# Designing a minibinder for a competence transcription factor

The target, a competence transcription factor from Bacillaceae: MKSLKEMVTRRTVAICPAYDGVHQSVVHDFDRRKTYSEKSSMEILDESCMVYRSTYDGRIKAVRHAFDYLRKTPLMICPQQYIYAIPTMAPTDYDCMWLFCQHIESTSTREGKTYVHFTNGEELEINCSESVITKQRERAAVTMTHFSTIPTISSMNRNETGLYLPGFHSHLQNPDEFGADS

The starting design, a three-helix minibinder of 92 residues: DEDKKIQFSNLLFNLKAAVKIIQRKRNGKKKNAKSKRILKQLIARLIVNFLQIQEFFDEGDDSAKKQFKKFSKKELKDFKPAAKEILKEEKK

Here is the predicted structure of the unmutated complex.
């Protein structure tokens, strides 16, 4: 079945190994639906990057050009739609899980097992320590800060390139007003 | 539908993480032209993110509002000199 349904969208929450002997991967979406695919996670990610006018390698190179994140590099699939994914381990490892940063609410550890809690209420046990995934989330946060704006501003402004925020310049002209409070 | 606004806790985590890493880069030793440009861009975008998070104050998470207020007061003060430098360069 030739399907666009296997591609990453704003609603993609995670991509995991399938472990069912038939499929290579399973895509979790925000509605808690699972899509099993004969494509590997890497094939899905690369094809998804191509929908957004790049490739997996191209996106990885852009992040590595800006930062020294040489291992488990955060993947910038679509900065305009705030779509970023982080791997739990080496991307070439069959066991690698990909988590979509914009959907992560929190993490926890219980009985030596690490869980990710998504904003849709779903919980997923992951195969790396909470320390590892926290570091990955931090590296992704820097990457997102560099390449994207927060989605609410992006949806309010139609021209994502060359965006000029009047509030930003007004705030810079009066920097003593940063964080003014009572 | 539910192509959702980022939860406030996710935004606060991302903001805290970005501040931590950007401050470390500001204090670092290796500063070539590329590193300086990227750092300046990061600071500018960080300030925009602080301004945008105010849109979530009205969503009723008082704990997150208190954490953000305390955090922003401290950290925006630290970024004030860098903000002035960005403004000076734009007035050429």

The site is largely helical, taking in the target's His65 to Phe67, Cys101 to Glu105 and Arg137 to Ile150. Binder helices 1 and 2 lie across it, while helix 3 and part of helix 2 meet the target's C-terminal tail. Every structure and binding effect here comes from a computer model, not from measurement. Each variant is made from, and compared with, the running best, initially the starting design.

## The surface from target Ala141 to Ile150

What happens with Asn14Glu and Arg45Leu together? Asn14, in helix 1, touches target Ala141. Arg45, in helix 2, lies against target Thr145 and His146 and hydrogen-bonds to the backbone of His146 and Ser148.

Prediction: The variant is expected to be a far weaker binder, with no reliable placement on the target. Leucine cannot make arginine's hydrogen bonds, which may matter, though either change could be responsible.

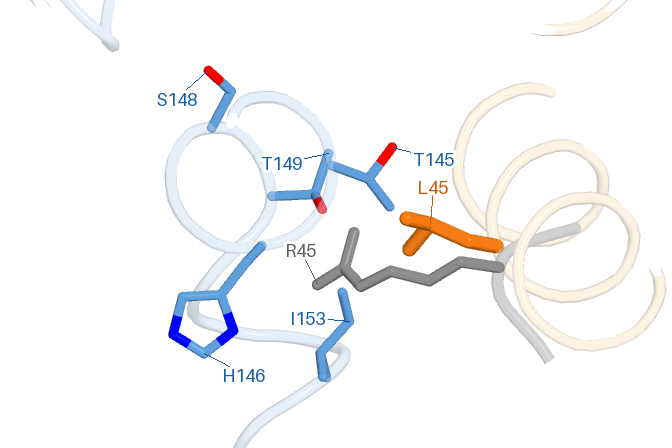
Arg45Leu near target Thr145, His146 and Ser148, with the old side chain gray, the new one orange and target residues blue. In every panel, a dashed line is a polar contact in that particular model; the text follows the consensus of the predictions, so the two can differ.

How do Leu42Lys and Leu76Phe fare? Leu42, in helix 2, nestles among target Phe67, Val142, Thr145 and His146, while Leu76, in helix 3, touches target Phe178.

Prediction: A much weaker binder is expected, and its position is uncertain. Burying a charge in that largely nonpolar pocket is a plausible cause, but Leu42Lys is not tested alone.

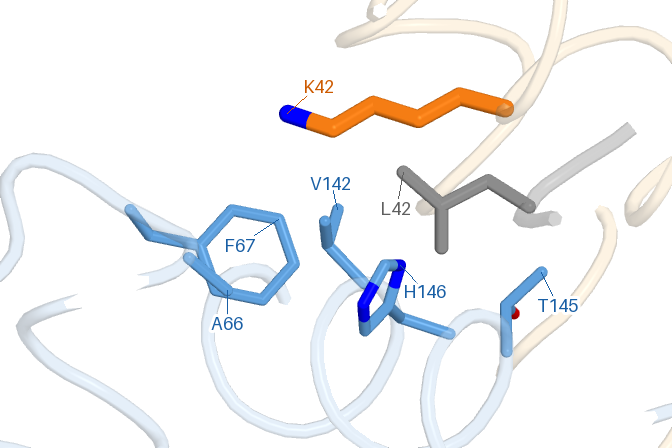
Leu42Lys with target Phe67, Val142, Thr145 and His146.

What about Gln41Lys, in helix 2, where glutamine rests against target His146?

Prediction: This too is expected to be a far weaker binder, with no trustworthy complex. The histidine may suit a neutral amide better than a positive charge.

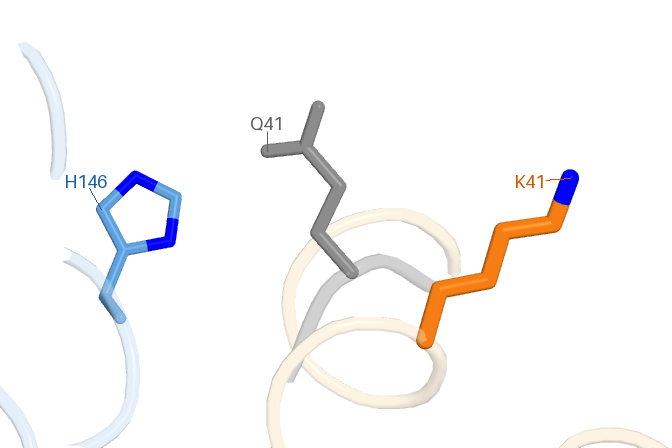
Gln41Lys beside target His146, with the variant overlaid on the earlier pose.

What does Gln52Tyr do farther along helix 2, where glutamine touches target Ile150?

Prediction: The variant is expected to be a much weaker binder and finds no convincing fit. Perhaps the rigid ring is too bulky here.

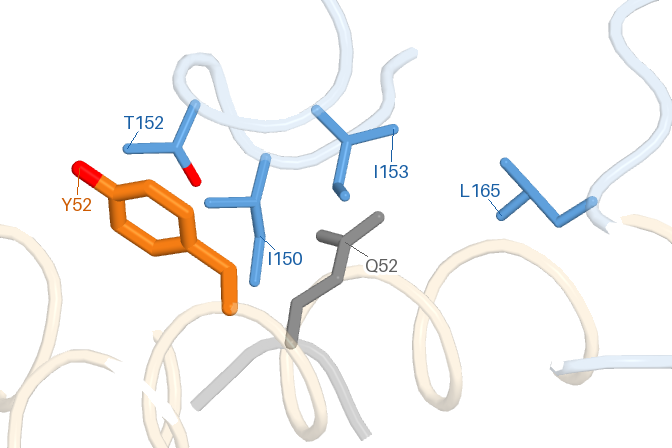
Gln52Tyr near target Ile150, Thr152 and Ile153, with the variant overlaid on the earlier pose.

## The center and rim of the interface

What follows from Phe57Tyr, at a helix 2 position with no consistent target contact?

Prediction: It is expected to be a comparable binder and is not kept. Tyrosine also stays free of the target, so its hydroxyl probably matters little. Elsewhere, binder Glu55 gains contact with target Thr152.

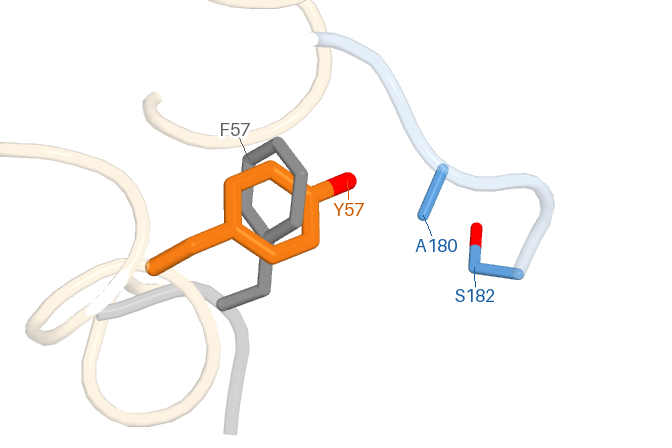
Phe57Tyr with target Ala180 and Ser182.

How does Arg45Glu fare, reversing the charge of the residue bonded to the target backbone at His146 and Ser148?

Prediction: The variant is expected to be a weaker binder. Glu45 touches and hydrogen-bonds to target His146, but the backbone bonds vanish, probably because glutamate cannot donate to carbonyl oxygens. The binder shifts, gaining a salt bridge from its Arg24 to target Glu138 but losing the bond from its Lys34 to target His65.

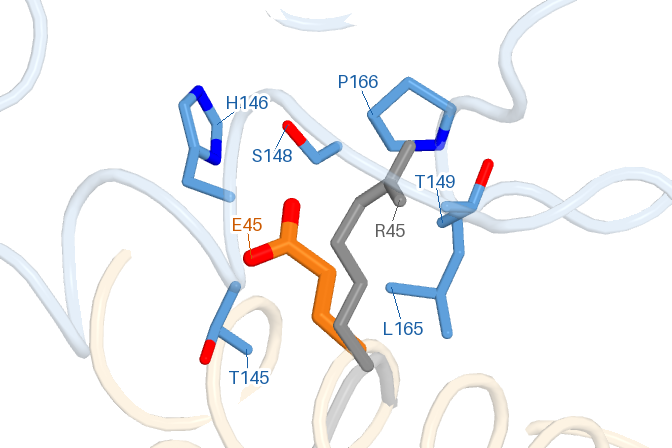
Arg45Glu with target Thr145, His146 and Ser148.

What comes of Ala18Asn with Lys69His? Ala18, in helix 1, grazes target Ala141, Val142 and Thr145. Lys69, in helix 3, brushes target Asp181 and Ser182.

Prediction: Expect a far weaker binder, without a dependable binding position. Asparagine may crowd a tight, mostly nonpolar spot, although the two changes cannot be separated.

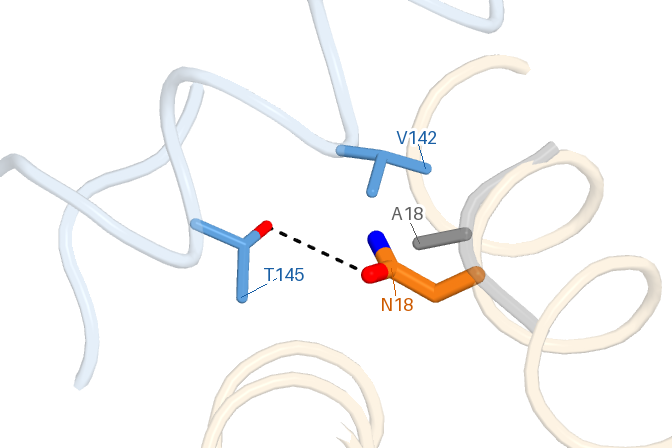
Ala18Asn beside target Val142 and Thr145.

## Helix 2 and the target's tail

What does Ile47Val do, shortening a side chain that lies against target Phe168?

Prediction: The variant is expected to be a far stronger binder and becomes the running best. Val47 has no lasting target contact, and as the binder moves, its Val48 and Leu76 lose their contacts with target Leu165 and Phe178. Lost contacts alone do not explain the gain, though the smaller side chain may let the helices settle better.

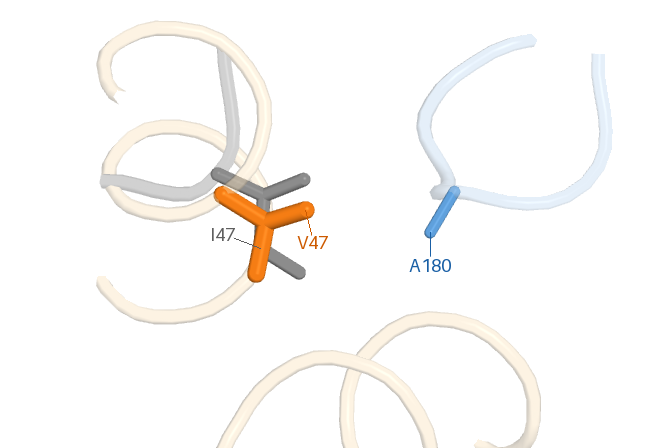
Ile47Val with target Ala180, the previous binder overlaid on the new pose.

What happens on adding Val48Ile and Asp61Pro? Val48 now only skims target Phe168, and Asp61 sits in a loop with no regular target contact.

Prediction: This is expected to be a stronger binder, and both changes join Val47 in the running best. The binder repositions, yet neither new residue holds a target contact. Proline might stiffen the loop, or isoleucine improve local packing, but neither can be credited alone.

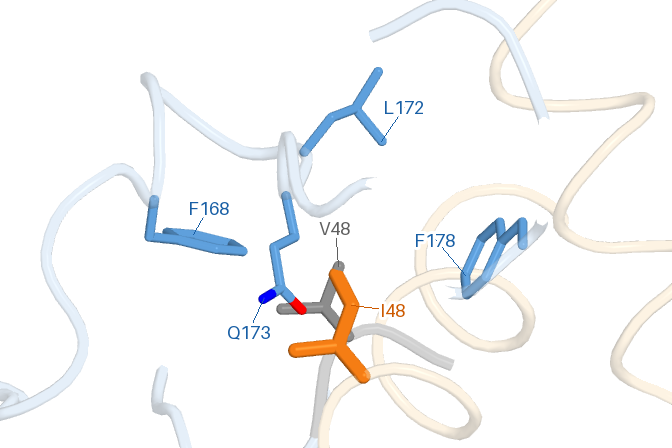
Val48Ile with target Phe168, Leu172 and Phe178.

And Ala44Glu, at a helix 2 position that by now has no stable target contact?

Prediction: A weaker binder is expected. Glu44 finds no partner on the target either, so the contacts leave the loss unexplained.

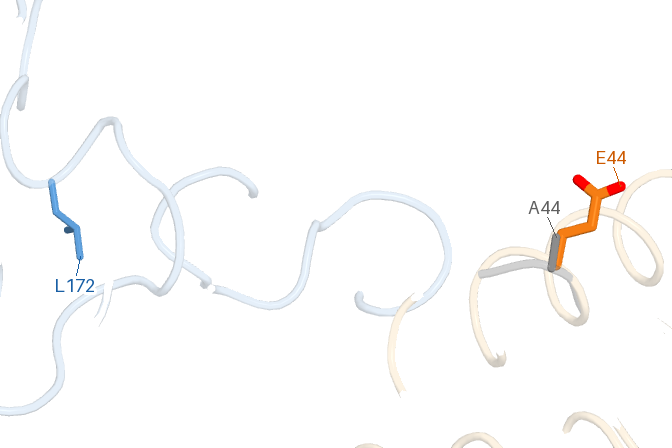
Ala44Glu with target Leu172.

## The faces of helices 1 and 2

What is the effect of Ala17Met, in helix 1, where alanine sits against target Glu138?

Prediction: The variant is expected to be a much weaker binder. Met17 touches target Ala141 instead, and the binder shifts. It gains contacts with target Arg10, Arg11 and Phe30, but its Asn10 loses backbone bonds to target Cys101 and Ile104, and its Lys20 loses a salt bridge to target Glu138. The longer side chain probably displaces helix 1.

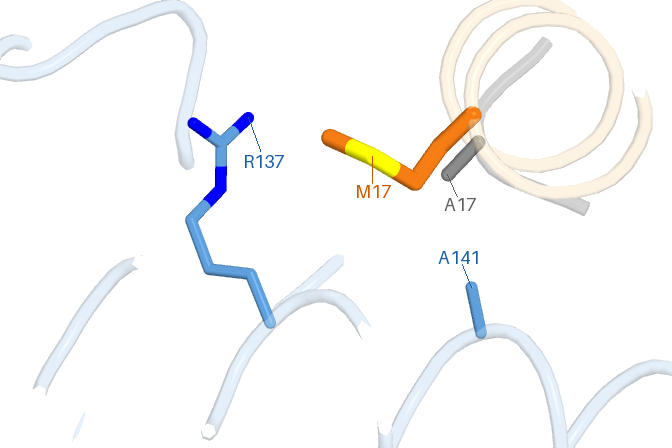
Ala17Met with target Arg137 and Ala141, the previous binder overlaid on the new pose.

How do Phe50Tyr and Leu51Lys fare, at two helix 2 positions currently without persistent target contacts?

Prediction: Together they are expected to make a far weaker binder. Tyr50 touches target Leu172 and Phe178 and bonds to the Gly179 backbone, while Lys51 grazes target Ser170 and His171. In the altered pose, binder Asn10 trades its two backbone bonds for one to target Gln102, and binder Leu42 leaves target Phe67. The new contacts apparently fail to compensate.

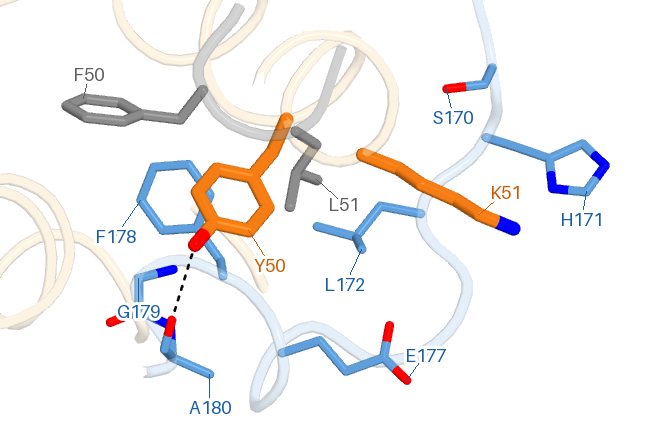
Phe50Tyr and Leu51Lys with target Ser170, His171, Leu172, Phe178 and Gly179, the previous binder overlaid on the new pose.

What if Leu51Lys is paired with Ala44Glu, neither original residue holding a target contact?

Prediction: The variant is expected to be a much weaker binder. Neither new residue engages the target, but the binder moves, its Asn10 again losing its backbone bonds and its Gln41 leaving target His146. Since Ala44Glu alone costs less, Lys51 probably adds to the loss.

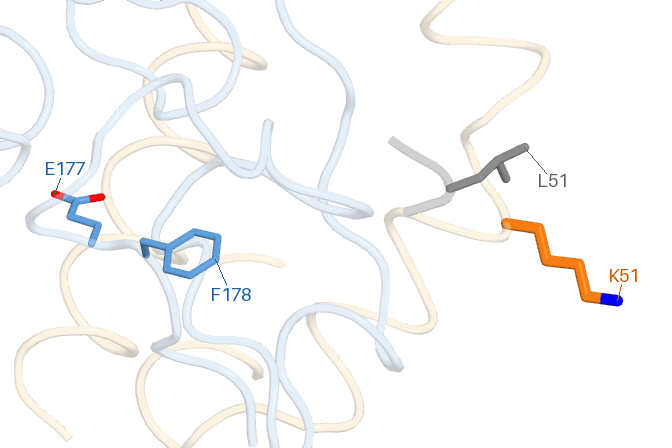
Leu51Lys with target Glu177 and Phe178.

What about Arg45Gln with Lys73Leu? Arg45 now bonds to the backbone of target Thr145, His146 and Ser148, while Lys73, in helix 3, has no sustained target contact.

Prediction: The pair is expected to give a weaker binder. The pose changes, Gln45 merely touches target Thr145, and Leu73 stays unengaged. Glutamine is probably too short to reproduce arginine's bonds, though Lys73Leu may contribute.

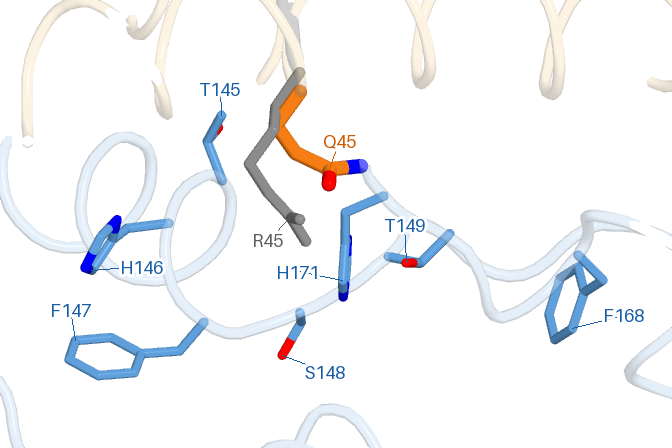
Arg45Gln with target Thr145, His146 and Ser148.

What does Leu51Phe do, given that the leucine keeps no contact with the target?

Prediction: An about equally strong binder is expected, and the change is not kept. The binder shifts, and Phe51 is likewise unengaged. Set beside the lysine variants, this suggests that nonpolar character matters more here than exact shape.

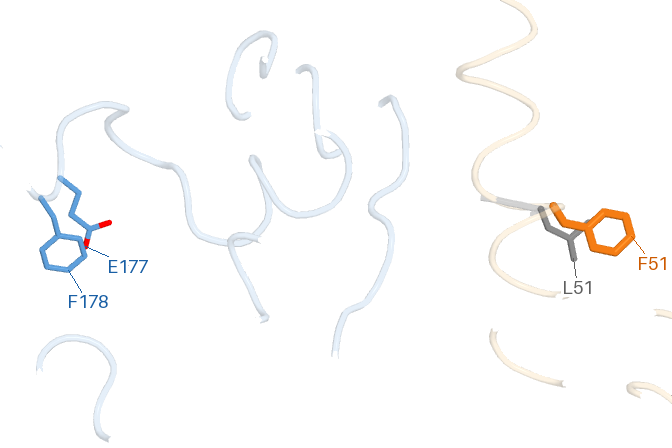
Leu51Phe with target Glu177 and Phe178.

How do Ala17Glu and Lys91Asn fare? Ala17 touches target Glu138, while Lys91, in helix 3, has no consistent partner on the target.

Prediction: The variant is expected to be a far weaker binder and cannot be placed reliably. Like methionine, glutamate may be too large here, and it could also repel target Glu138. A contribution from Lys91Asn remains possible.

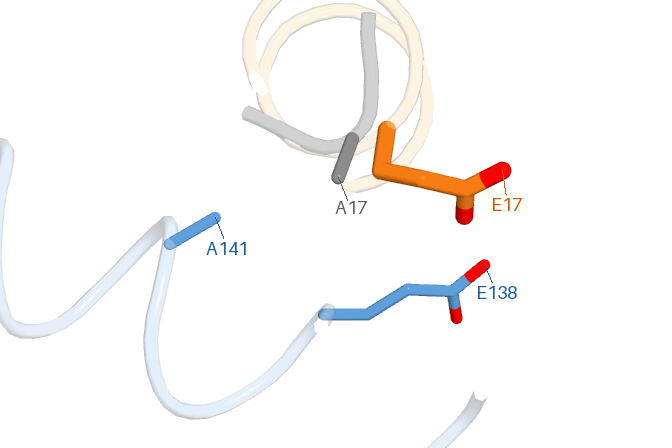
Ala17Glu beside target Glu138 and Ala141, with the variant overlaid on the earlier pose.

## The whole interface

The best design overall carries Ile47Val, Val48Ile and Asp61Pro: DEDKKIQFSNLLFNLKAAVKIIQRKRNGKKKNAKSKRILKQLIARLVINFLQIQEFFDEGPDSAKKQFKKFSKKELKDFKPAAKEILKEEKK

It is expected to be a far stronger binder than the starting design, and its interface is modelled with confidence.

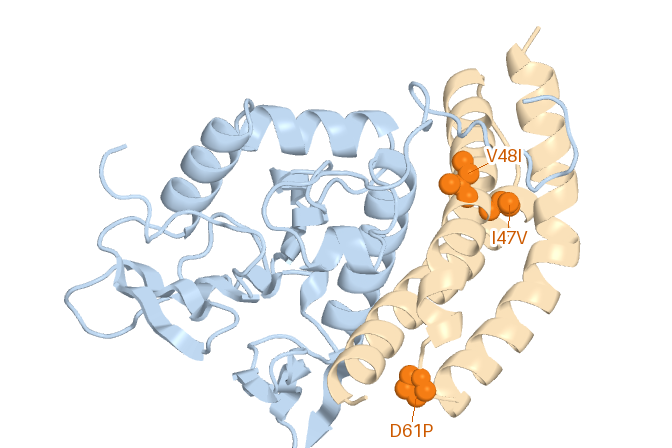
The final complex, with the target pale blue, the binder pale orange and side chains that differ from the start as orange spheres.

What does this target want from a binder? In helix 1, the predictions favor Asn10 bonding to the target backbone at Cys101 and Ile104, a small alanine at position 17, and Lys20 pairing with target Glu138. Binder Phe13, Asn14 and Ile21 cover target Arg137, Ala141 and Val142.

In helix 2, they favor nonpolar Ile38 and Leu42 around target Phe67 and His146, neutral Gln41 beside that histidine, and Arg45 as a long hydrogen-bond donor to the target backbone. Binder Asn49, Ile53 and Phe56 extend the interface to target Ile150 and Ile153. Valine is preferred at binder position 47, as is the pairing of Ile48 with Pro61, although none steadily touches the target.

The predictions argue against replacing binder Arg45, enlarging Ala17, putting tyrosine at 52, or adding charge at 41, 44 and probably 42 and 51. They favor keeping the central backbone bonds and close packing over gaining contacts with the target's tail.